Target, a nuclear transport factor 2 family protein from Actinomycetota: MSTRETVDRFLDALGRLEEHEEVDPLVELFADDVRVDTATATDALRGSDGARKLWQEDRELFRSVSSEFRNQVVEGDVAILEWQRTAEGQDGGDLSHPGVTVLEVDGDRIARFAVYFDAARLHVRKPG

Starting binder, a 112-residue nanobody: EVQLVESGGGLVQAGGSLRLSCVASGITDGGNIMAWYRQPPGNERDWVATISLLGGISADSVKGRFTVSRDNAKNTLYLQMNSLEPEDTATYYCWDKEEDIWGQGTLVTVSS

Here is the predicted structure of the unmutated complex.
């Protein structure tokens, strides 16, 4: 399985998580010892069990969420995915913010997942 | 046993800034969803912000003035509060979703 094919499966699985709250297809793409880096923490999370909890609990924050991907670049075993995420919180609040995801692929599994965004932009703003 | 201890509250003038800390003991692997709530004097506890490792969300009332972050190596959740207003006066609490526990709170008083 090529890195591009793994990326395409990741995008499909993410869509299923967002639209249908199905976490398993996404987690199955991660290596058992996956490294997860986020803009909101200084240290990485490790392991697919932790990743499952993280993805499932993050989805539960939102009544609705949708990611739209703009640029996607795949070179060797690395993918860079630029996106815009829009969401409505369960308890109020809306957000719309850009970000970048880095995937490092080993074989047909994601060995590293990193997400970067400006944490100060996580608040809902009215248009204009 | 997991415990949460908030600190960093105090008296500050309107327009000022404070950084709150919430130190968690007994949490072993990070990734827990954590949140800040606040209780204004004489009122119910209100949600302020929630953080996960993939992102977070804040209440409209804090409109980009507050930033939540986490240092997993120190088991510490932060709330950076800028452009403080008298309406931000409250006791601020951190909350861990998995353990369903609260800290004892830290008082923030914003004078006009």
């Amino acid at each position: 399985m090529s890195t591009r094919e793994t990326v395409d499966r990741f995008l499909d699985a993410l869509g299923r998580l967002e639209e249908h709250e199905e976490v398993d297809p996404l987690v199955e793409l991660f290596a058992d010892d996956v490294r997860v880096d986020t803009a909101t923490a200084t240290d990485a999370l490790r392991g697919s069990d932790g990743a499952r909890k993280l993805w499932q609990e993050d989805r539960e924050l939102f009544r609705s969420v949708s990611s739209e991907f703009r640029n996607q670049v795949v070179e060797g075993d690395v993918a860079i995915l630029e996106w815009q995420r829009t969401a409505e919180g369960q308890d109020g609040g809306d957000l719309s913010h850009p970000g970048v995801t880095v995937l490092e692929v080993d074989g047909d599994r994601i060995a590293r997942f990193a997400v970067y965004f400006d944490a100060a932009r996580l608040h809902v703003r009215k248009p204009g | 046993e997991v415990q949460l201890v908030e600190s960093g509250g105090g008296l500050v003038q309107a327009g000022g800034s404070l950084r709150l800390s919430c130190v968690a003991s007994g949490i072993t692997d990070g990734g827990n969803i954590m949140a800040w709530y606040r209780q204004p004097p004489g009122n119910e506890r209100d949600w302020v912000a929630t953080i996960s490792l993939l992102g977070g969300i804040s209440a409209d009332s804090v409109k980009g003035r507050f930033t939540v972050s986490r240092d997993n190596a120190k088991n510490t959740l932060y709330l950076q509060m800028n452009s403080l207003e008298p309406e931000d006066t409250a006791t601020y609490y951190c909350w861990d979703k998995e353990e369903d526990i609260w800290g004892q709170g830290t008082l923030v008083t914003v004078s006009s």

The site spans a helical stretch of the target, from Lys53 to Leu61, and neighboring strands and loops. In the starting complex, the binder's CDR2 lies against target Thr40, Leu54, Trp55, Phe62 and Phe113. CDR1 meets the helix, and CDR3 forms salt bridges with target Lys53 and Glu60.

All structures and binding effects described here are predicted, and none is an experimental finding. Each mutant is built on and compared with the baseline, the best design up to that point. Numbering is sequential along each chain rather than by an antibody scheme, and residues belong to the binder unless assigned to the target.

Leu54Met with Gly56Ile greatly boosts predicted binding, and this mutant becomes the baseline. Met54 keeps the leucine's contacts with target Leu54, Trp55, Asp58 and Phe113 and also reaches target Val115. Gly56 only grazed target Leu122, whereas Ile56 rests against it and against target Thr40 and Ala119. The binder shifts, bringing framework Trp47 onto target Asp91 and Gly92 while giving up some hydrogen bonds. Greater nonpolar burial probably explains the gain, although neither mutation is tested alone.

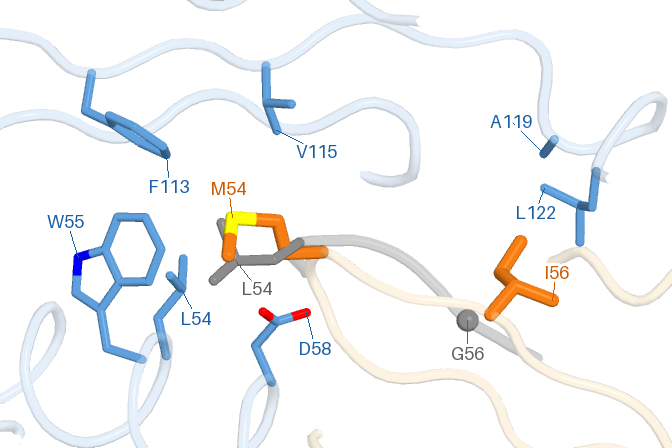
Leu54Met and Gly56Ile, with old side chains in gray, new ones in orange, and target residues including Trp55, Phe113, Val115 and Leu122 in blue. Here and below, any dashes link polar atoms that lie close in one sampled model; the description keeps to bonds found in a majority of the models.

Relative to the baseline, Leu53Pro with Gly55Ala is predicted to bind better, and both mutations are carried forward. Pro53 retains the backbone hydrogen bonds to target Thr38 and Thr40, and its side chain trades target Leu45 for target Thr38 and Leu54. Ala55 lightly touches more of the surface around target Phe62. New backbone hydrogen bonds link Gly31 to target Lys53 and Met54 to target Arg85. Both mutations restrict backbone motion, which may hold CDR2 in its bound shape.

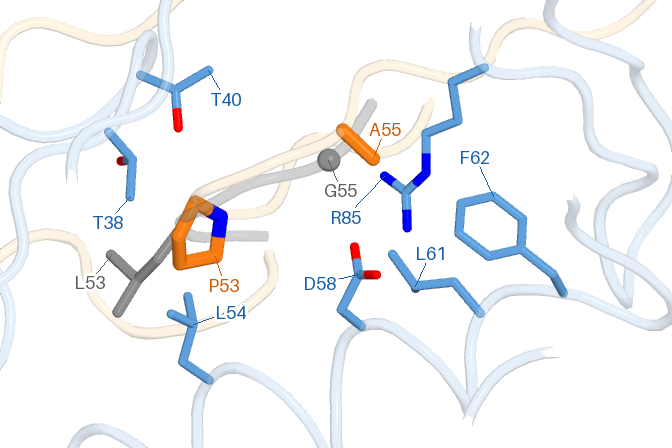
Leu53Pro and Gly55Ala with target Thr38, Thr40, Leu54, Phe62 and Arg85.

Asn32Tyr with Ala55Val sharply weakens modelled binding and is discarded. Asn32 only brushed target Lys53, while Tyr32 presses against it and target Leu45 and hydrogen-bonds to the target's Ala44 backbone. Val55 makes firmer contact with target Phe62 and Leu95. However, the Gly31 and Met54 backbone hydrogen bonds both disappear, suggesting that added bulk at one or both positions displaces the loops.

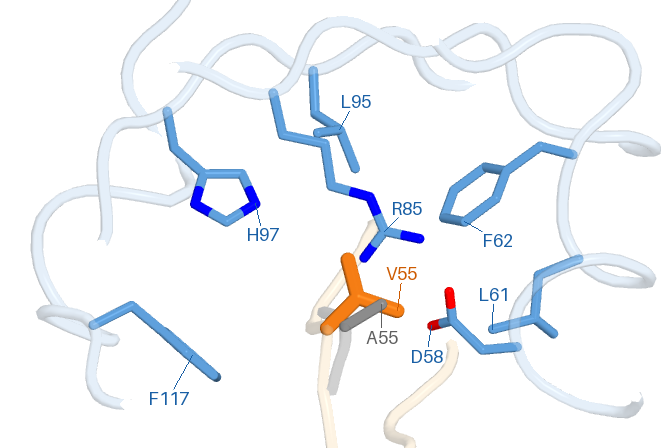
Ala55Val with target Leu61, Phe62, Arg85 and Leu95.

The predicted affinity conferred by Ile51Asn with Ala55Tyr trails that of the baseline, which stands. Asn51 loses the isoleucine's contact with target Thr40. Tyr55 lies among target Leu61, Phe62, Leu95 and Phe117 and hydrogen-bonds to target Arg85 and His97, but Pro53 and Met54 no longer rest against target Thr38. The ring's new contacts apparently fail to repay the losses beside these two threonines.

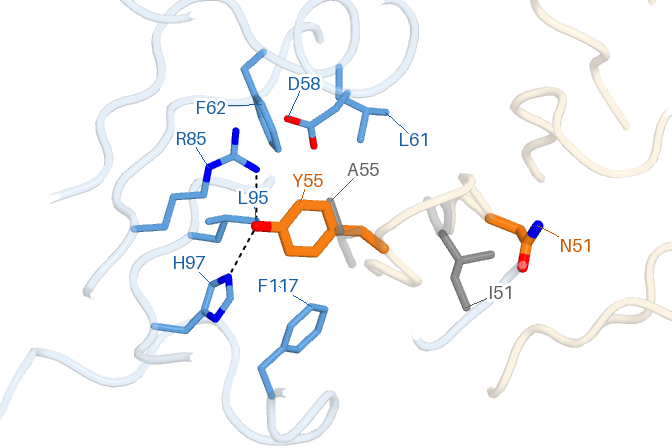
Ile51Asn and Ala55Tyr with target Phe62, Arg85, His97 and Phe117.

The modelled interaction between the target and the Gly31Ile, Ser58Tyr mutant is essentially unaffected, so neither mutation is kept. Ile31 exchanges the glycine's backbone hydrogen bond to target Lys53 for contact with target Ala44 and Leu45, plausibly an even trade. Tyr58, like the serine, only skims the surface near target Gly93, and framework Lys63 loses contact with target His123.

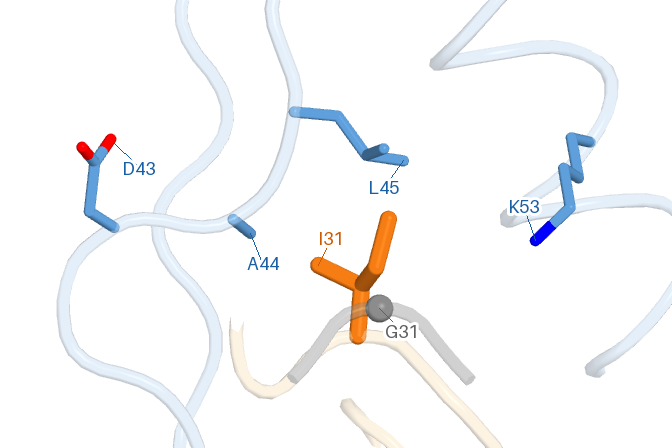
Gly31Ile with target Ala44, Leu45 and Lys53.

For Thr50Asn with Ser52Ala, the prediction is binding much as before, and the baseline stays. Position 50 remains in marginal contact with target Leu61. Ala52 hydrogen-bonds to target Thr40 through its backbone just as the serine does, so the hydroxyl appears dispensable.

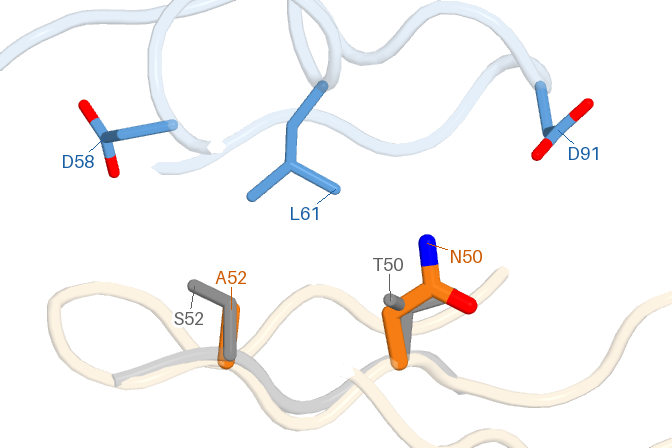
Thr50Asn and Ser52Ala with target Asp58, Leu61 and Asp91.

Pro53Glu with Glu98Asp leaves predicted binding about where it was and is not adopted. Glu53 keeps the proline's contacts with target Thr38 and Leu54, adding a salt bridge to target Arg46 and a backbone hydrogen bond to target Ala39. Against this, positions 52, 53 and 56 lose their links to target Thr40. Asp98 preserves the salt bridge to target Lys53 but lies near the like-charged target Glu57. The gains and losses seem to cancel.

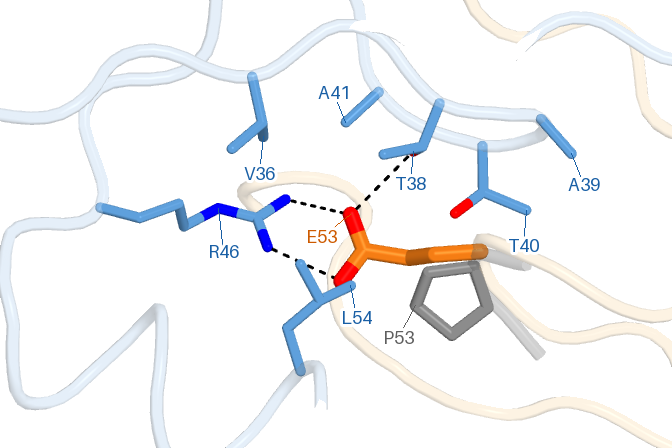
Pro53Glu with target Thr38, Ala39, Thr40, Arg46 and Leu54.

Compared with the baseline, Ile33Ala with Ile51Val is predicted to bind worse and is dropped. Ile33 covered target Glu57 and Leu61, whereas Ala33 offers only a backbone hydrogen bond to the glutamate. The shorter Val51 scarcely reaches target Thr40. Both mutations remove nonpolar contact, and either could account for the decline.

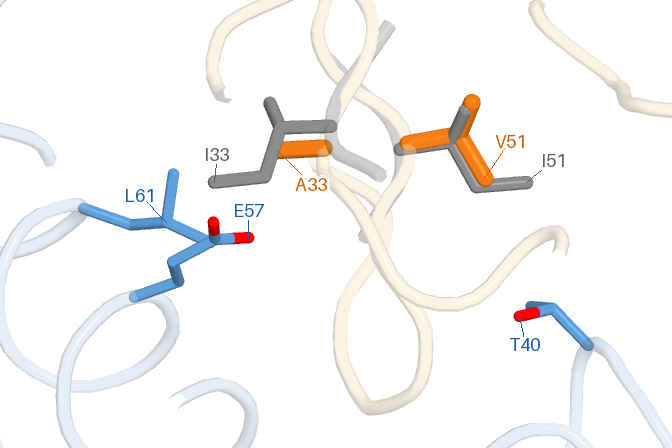
Ile33Ala and Ile51Val with target Thr40, Glu57 and Leu61.

Gly31Arg with Ser58Gly has little effect on computed binding, leaving the baseline in place. Arg31 gives up the backbone hydrogen bond to target Lys53 and forms a salt bridge with target Asp43. An ion pair at the edge of an interface competes with water, which may limit its value. Gly58 replaces a serine that made only glancing contact, so there is probably little to lose.

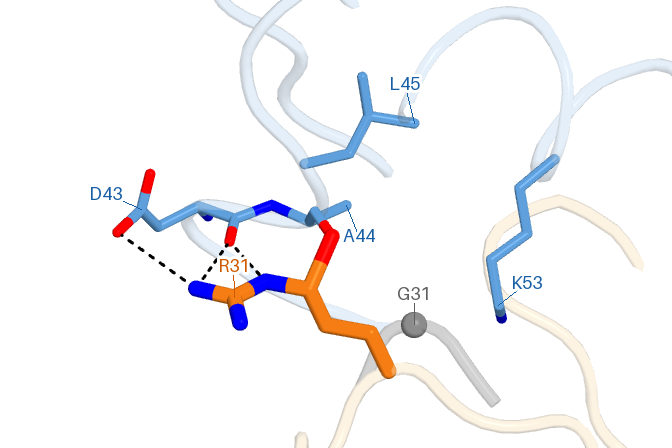
Gly31Arg with target Asp43, Ala44 and Lys53.

The affinity predicted for Gly30Ser with Ile57Glu falls far below that of the baseline, and the mutant is set aside. Ser30 firms up a faint contact with target Ala41. Glu57 hydrogen-bonds to the target's Gly89 backbone but loses the isoleucine's contact with target Phe62, and Trp47 loses contact with target Gly92. The likelier cause is Glu57, since a carboxylate is costly to bury and a poor partner for an aromatic face.

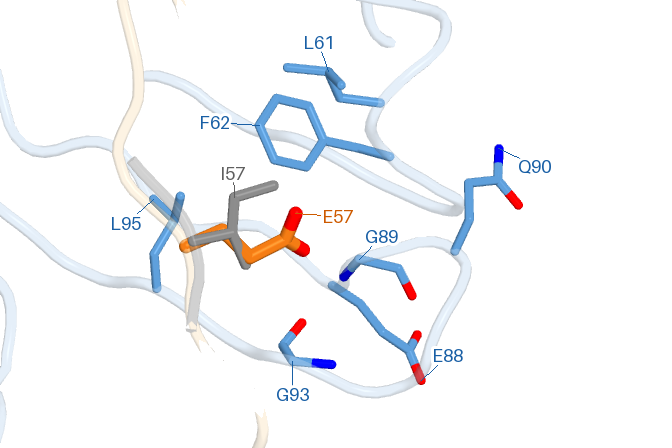
Ile57Glu with target Phe62, Gly89, Gly93 and Leu95.

The modelled interaction suffers badly in the Asn32Met, Ile56Trp mutant, which is also discarded. Met32 extends to target Leu45, Lys53 and Leu54. Trp56 keeps only target Ala119, losing the isoleucine's contacts with target Thr40 and Leu122. The Gly31 and Met54 backbone hydrogen bonds vanish, as they did in the mutant carrying Tyr32. This recurrence points to crowding at position 32, although a poorly fitting indole may contribute.

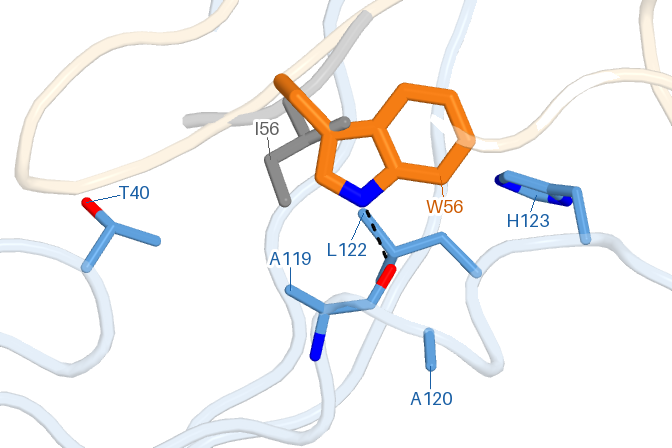
Ile56Trp with target Thr40, Ala119 and Leu122.

For Gly31Val with Met54Lys, the prediction is impaired binding, and the baseline is retained. Val31 makes the same exchange of contacts as Ile31, which was tolerated, so suspicion falls on Lys54. Its chain still lies against target Leu54, Trp55 and Phe113, and it gains a salt bridge to target Asp58. However, it loses the methionine's contact with target Thr38 and brings a positive charge near target Arg85. That repulsion and the cost of shedding water probably outweigh the salt bridge.

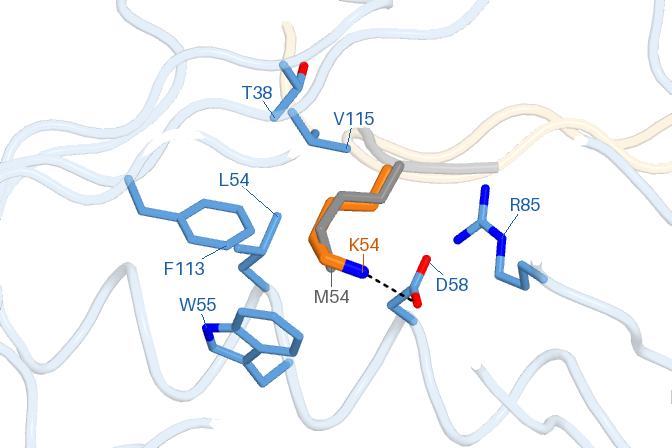
Met54Lys with target Trp55, Asp58, Arg85 and Phe113.

Ser52Asn with Glu98Asp greatly reduces predicted binding and is not kept. Asp98 behaves as in the earlier mutant that matched the baseline, making Asn52 the more probable cause. Asn52 retains the backbone hydrogen bond to target Thr40, and adds a hydrogen bond to target Asp58 and contact with target Leu61, while Met54 loses target Thr38. These contacts do not explain so large a drop, though the tolerance of alanine suggests that the space suits a small residue.

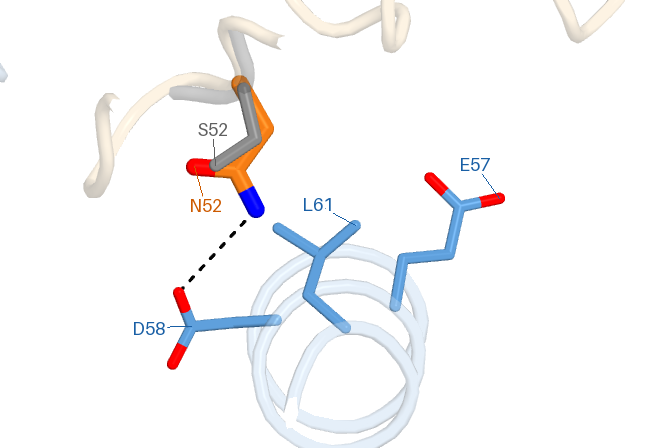
Ser52Asn with target Glu57, Asp58 and Leu61.

Against the baseline, Ile57Leu with Ser58Tyr is predicted to bind better, and this mutant becomes the new baseline. Leu57 stays against target Phe62 and trades target Gly93 for target Asp94 and Leu95. Tyr58 now rests on target His123, which the serine only grazed. Because Tyr58 brought no gain alongside Ile57 and Ile31, the leucine may both fit the nonpolar patch better and help to position the ring.

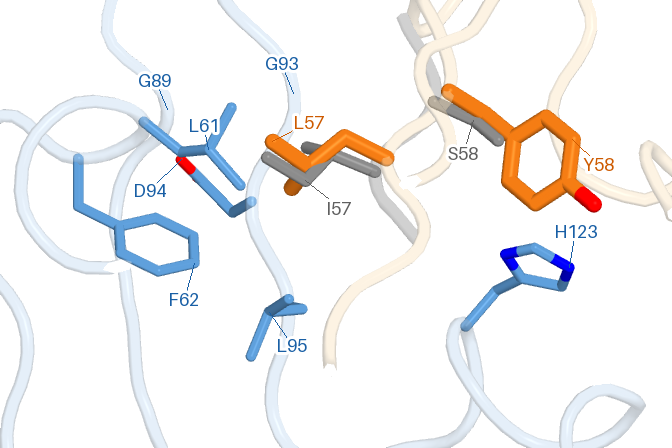
Ile57Leu and Ser58Tyr with target Phe62, Asp94, Leu95 and His123.

Asp29Ser with Glu99Thr has no appreciable effect on modelled binding and is not carried forward. Position 29 only brushes target Ala44 before and after, and position 99 has no stable contact in either form. The salt bridge from Glu98 to target Lys53 is lost, which suggests that it contributes little.

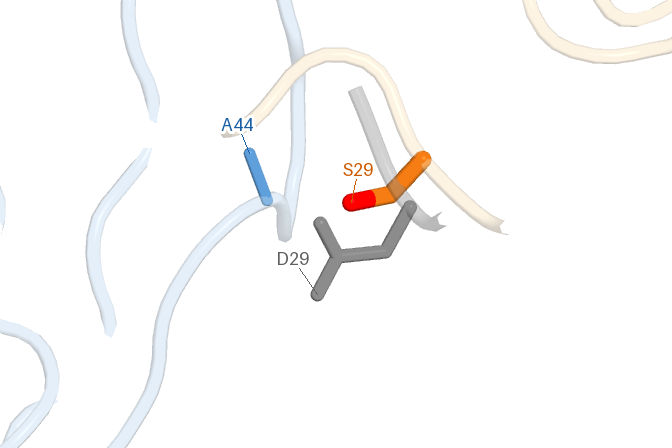
Asp29Ser with target Ala44.

The predicted affinity conferred by Asp29Asn with Ile56Tyr roughly equals that of the baseline, which is retained. Asn29 remains at the fringe by target Ala44. Tyr56 gives up target Thr40 but keeps target Leu122 and adds target Phe117 and Ala119. Position 56 can therefore accept an aromatic ring, and size alone is unlikely to explain the result with tryptophan.

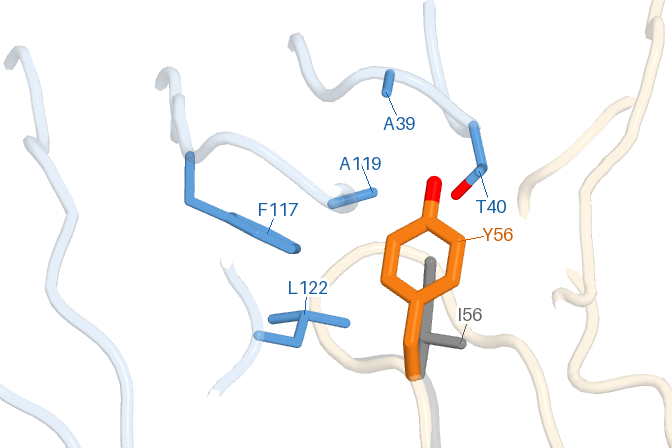
Ile56Tyr with target Thr40, Phe117, Ala119 and Leu122.

The modelled interaction suffers in the Leu57Met, Tyr58Ser mutant, so the baseline stands. Met57 keeps target Phe62 and Leu95, exchanging target Asp94 for target Leu61. Ser58 loses the ring's contact with target His123 and only skims target Gly93. That loss is a plausible cause, though the more flexible methionine may share responsibility.

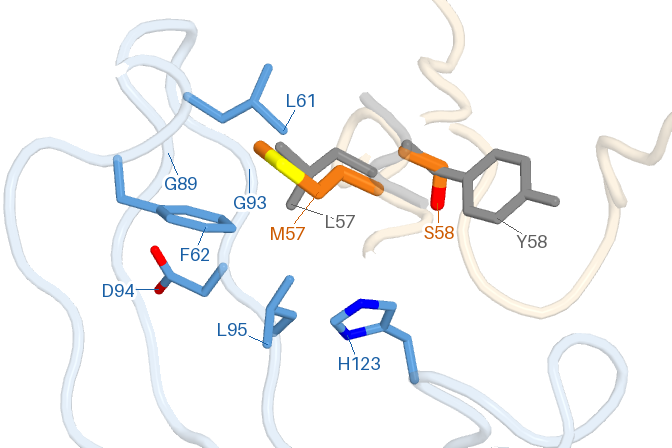
Leu57Met and Tyr58Ser with target Leu61, Phe62, Leu95 and His123.

The best design overall carries Leu53Pro, Leu54Met, Gly55Ala, Gly56Ile, Ile57Leu and Ser58Tyr, all in CDR2. It is predicted to bind far better than the starting nanobody, and its interface is modelled with confidence.

Final binder: EVQLVESGGGLVQAGGSLRLSCVASGITDGGNIMAWYRQPPGNERDWVATISPMAILYADSVKGRFTVSRDNAKNTLYLQMNSLEPEDTATYYCWDKEEDIWGQGTLVTVSS

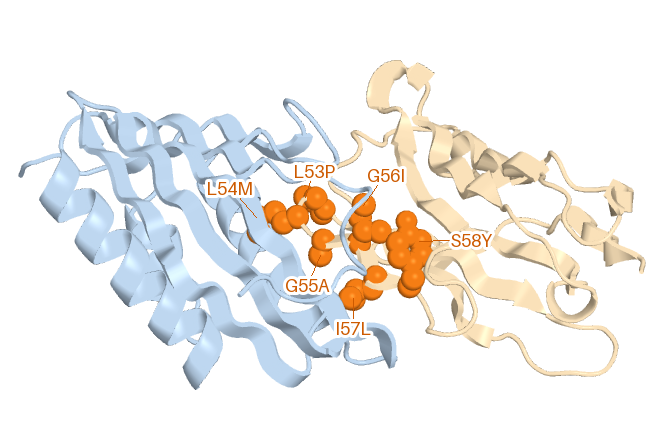
The whole final complex, with the target in pale blue, the binder in pale orange and side chains that differ from the start as orange spheres.

For this target, the predictions favor a largely nonpolar CDR2 anchored by backbone hydrogen bonds to target Thr38, Thr40 and Arg85. Position 54 suits methionine against target Leu54, Trp55 and Phe113. Position 56 takes isoleucine or tyrosine against target Leu122, and position 57 prefers leucine against target Phe62 and Leu95, with Tyr58 beside it on target His123. Proline suits position 53, although glutamate is tolerated. Ile33 and Ile51 are best kept to cover target Leu61 and Thr40, while positions 29, 31, 50 and 99 appear permissive.

Because the mutations come in pairs, the cautions are inferences. The predictions disfavor enlarging positions 32, 52 and 55, trimming the isoleucines at 33 and 51, and introducing Lys54, Trp56 or Glu57. They give little reward to added salt bridges or side-chain hydrogen bonds, particularly where these cost nonpolar contact or disturb the backbone anchors.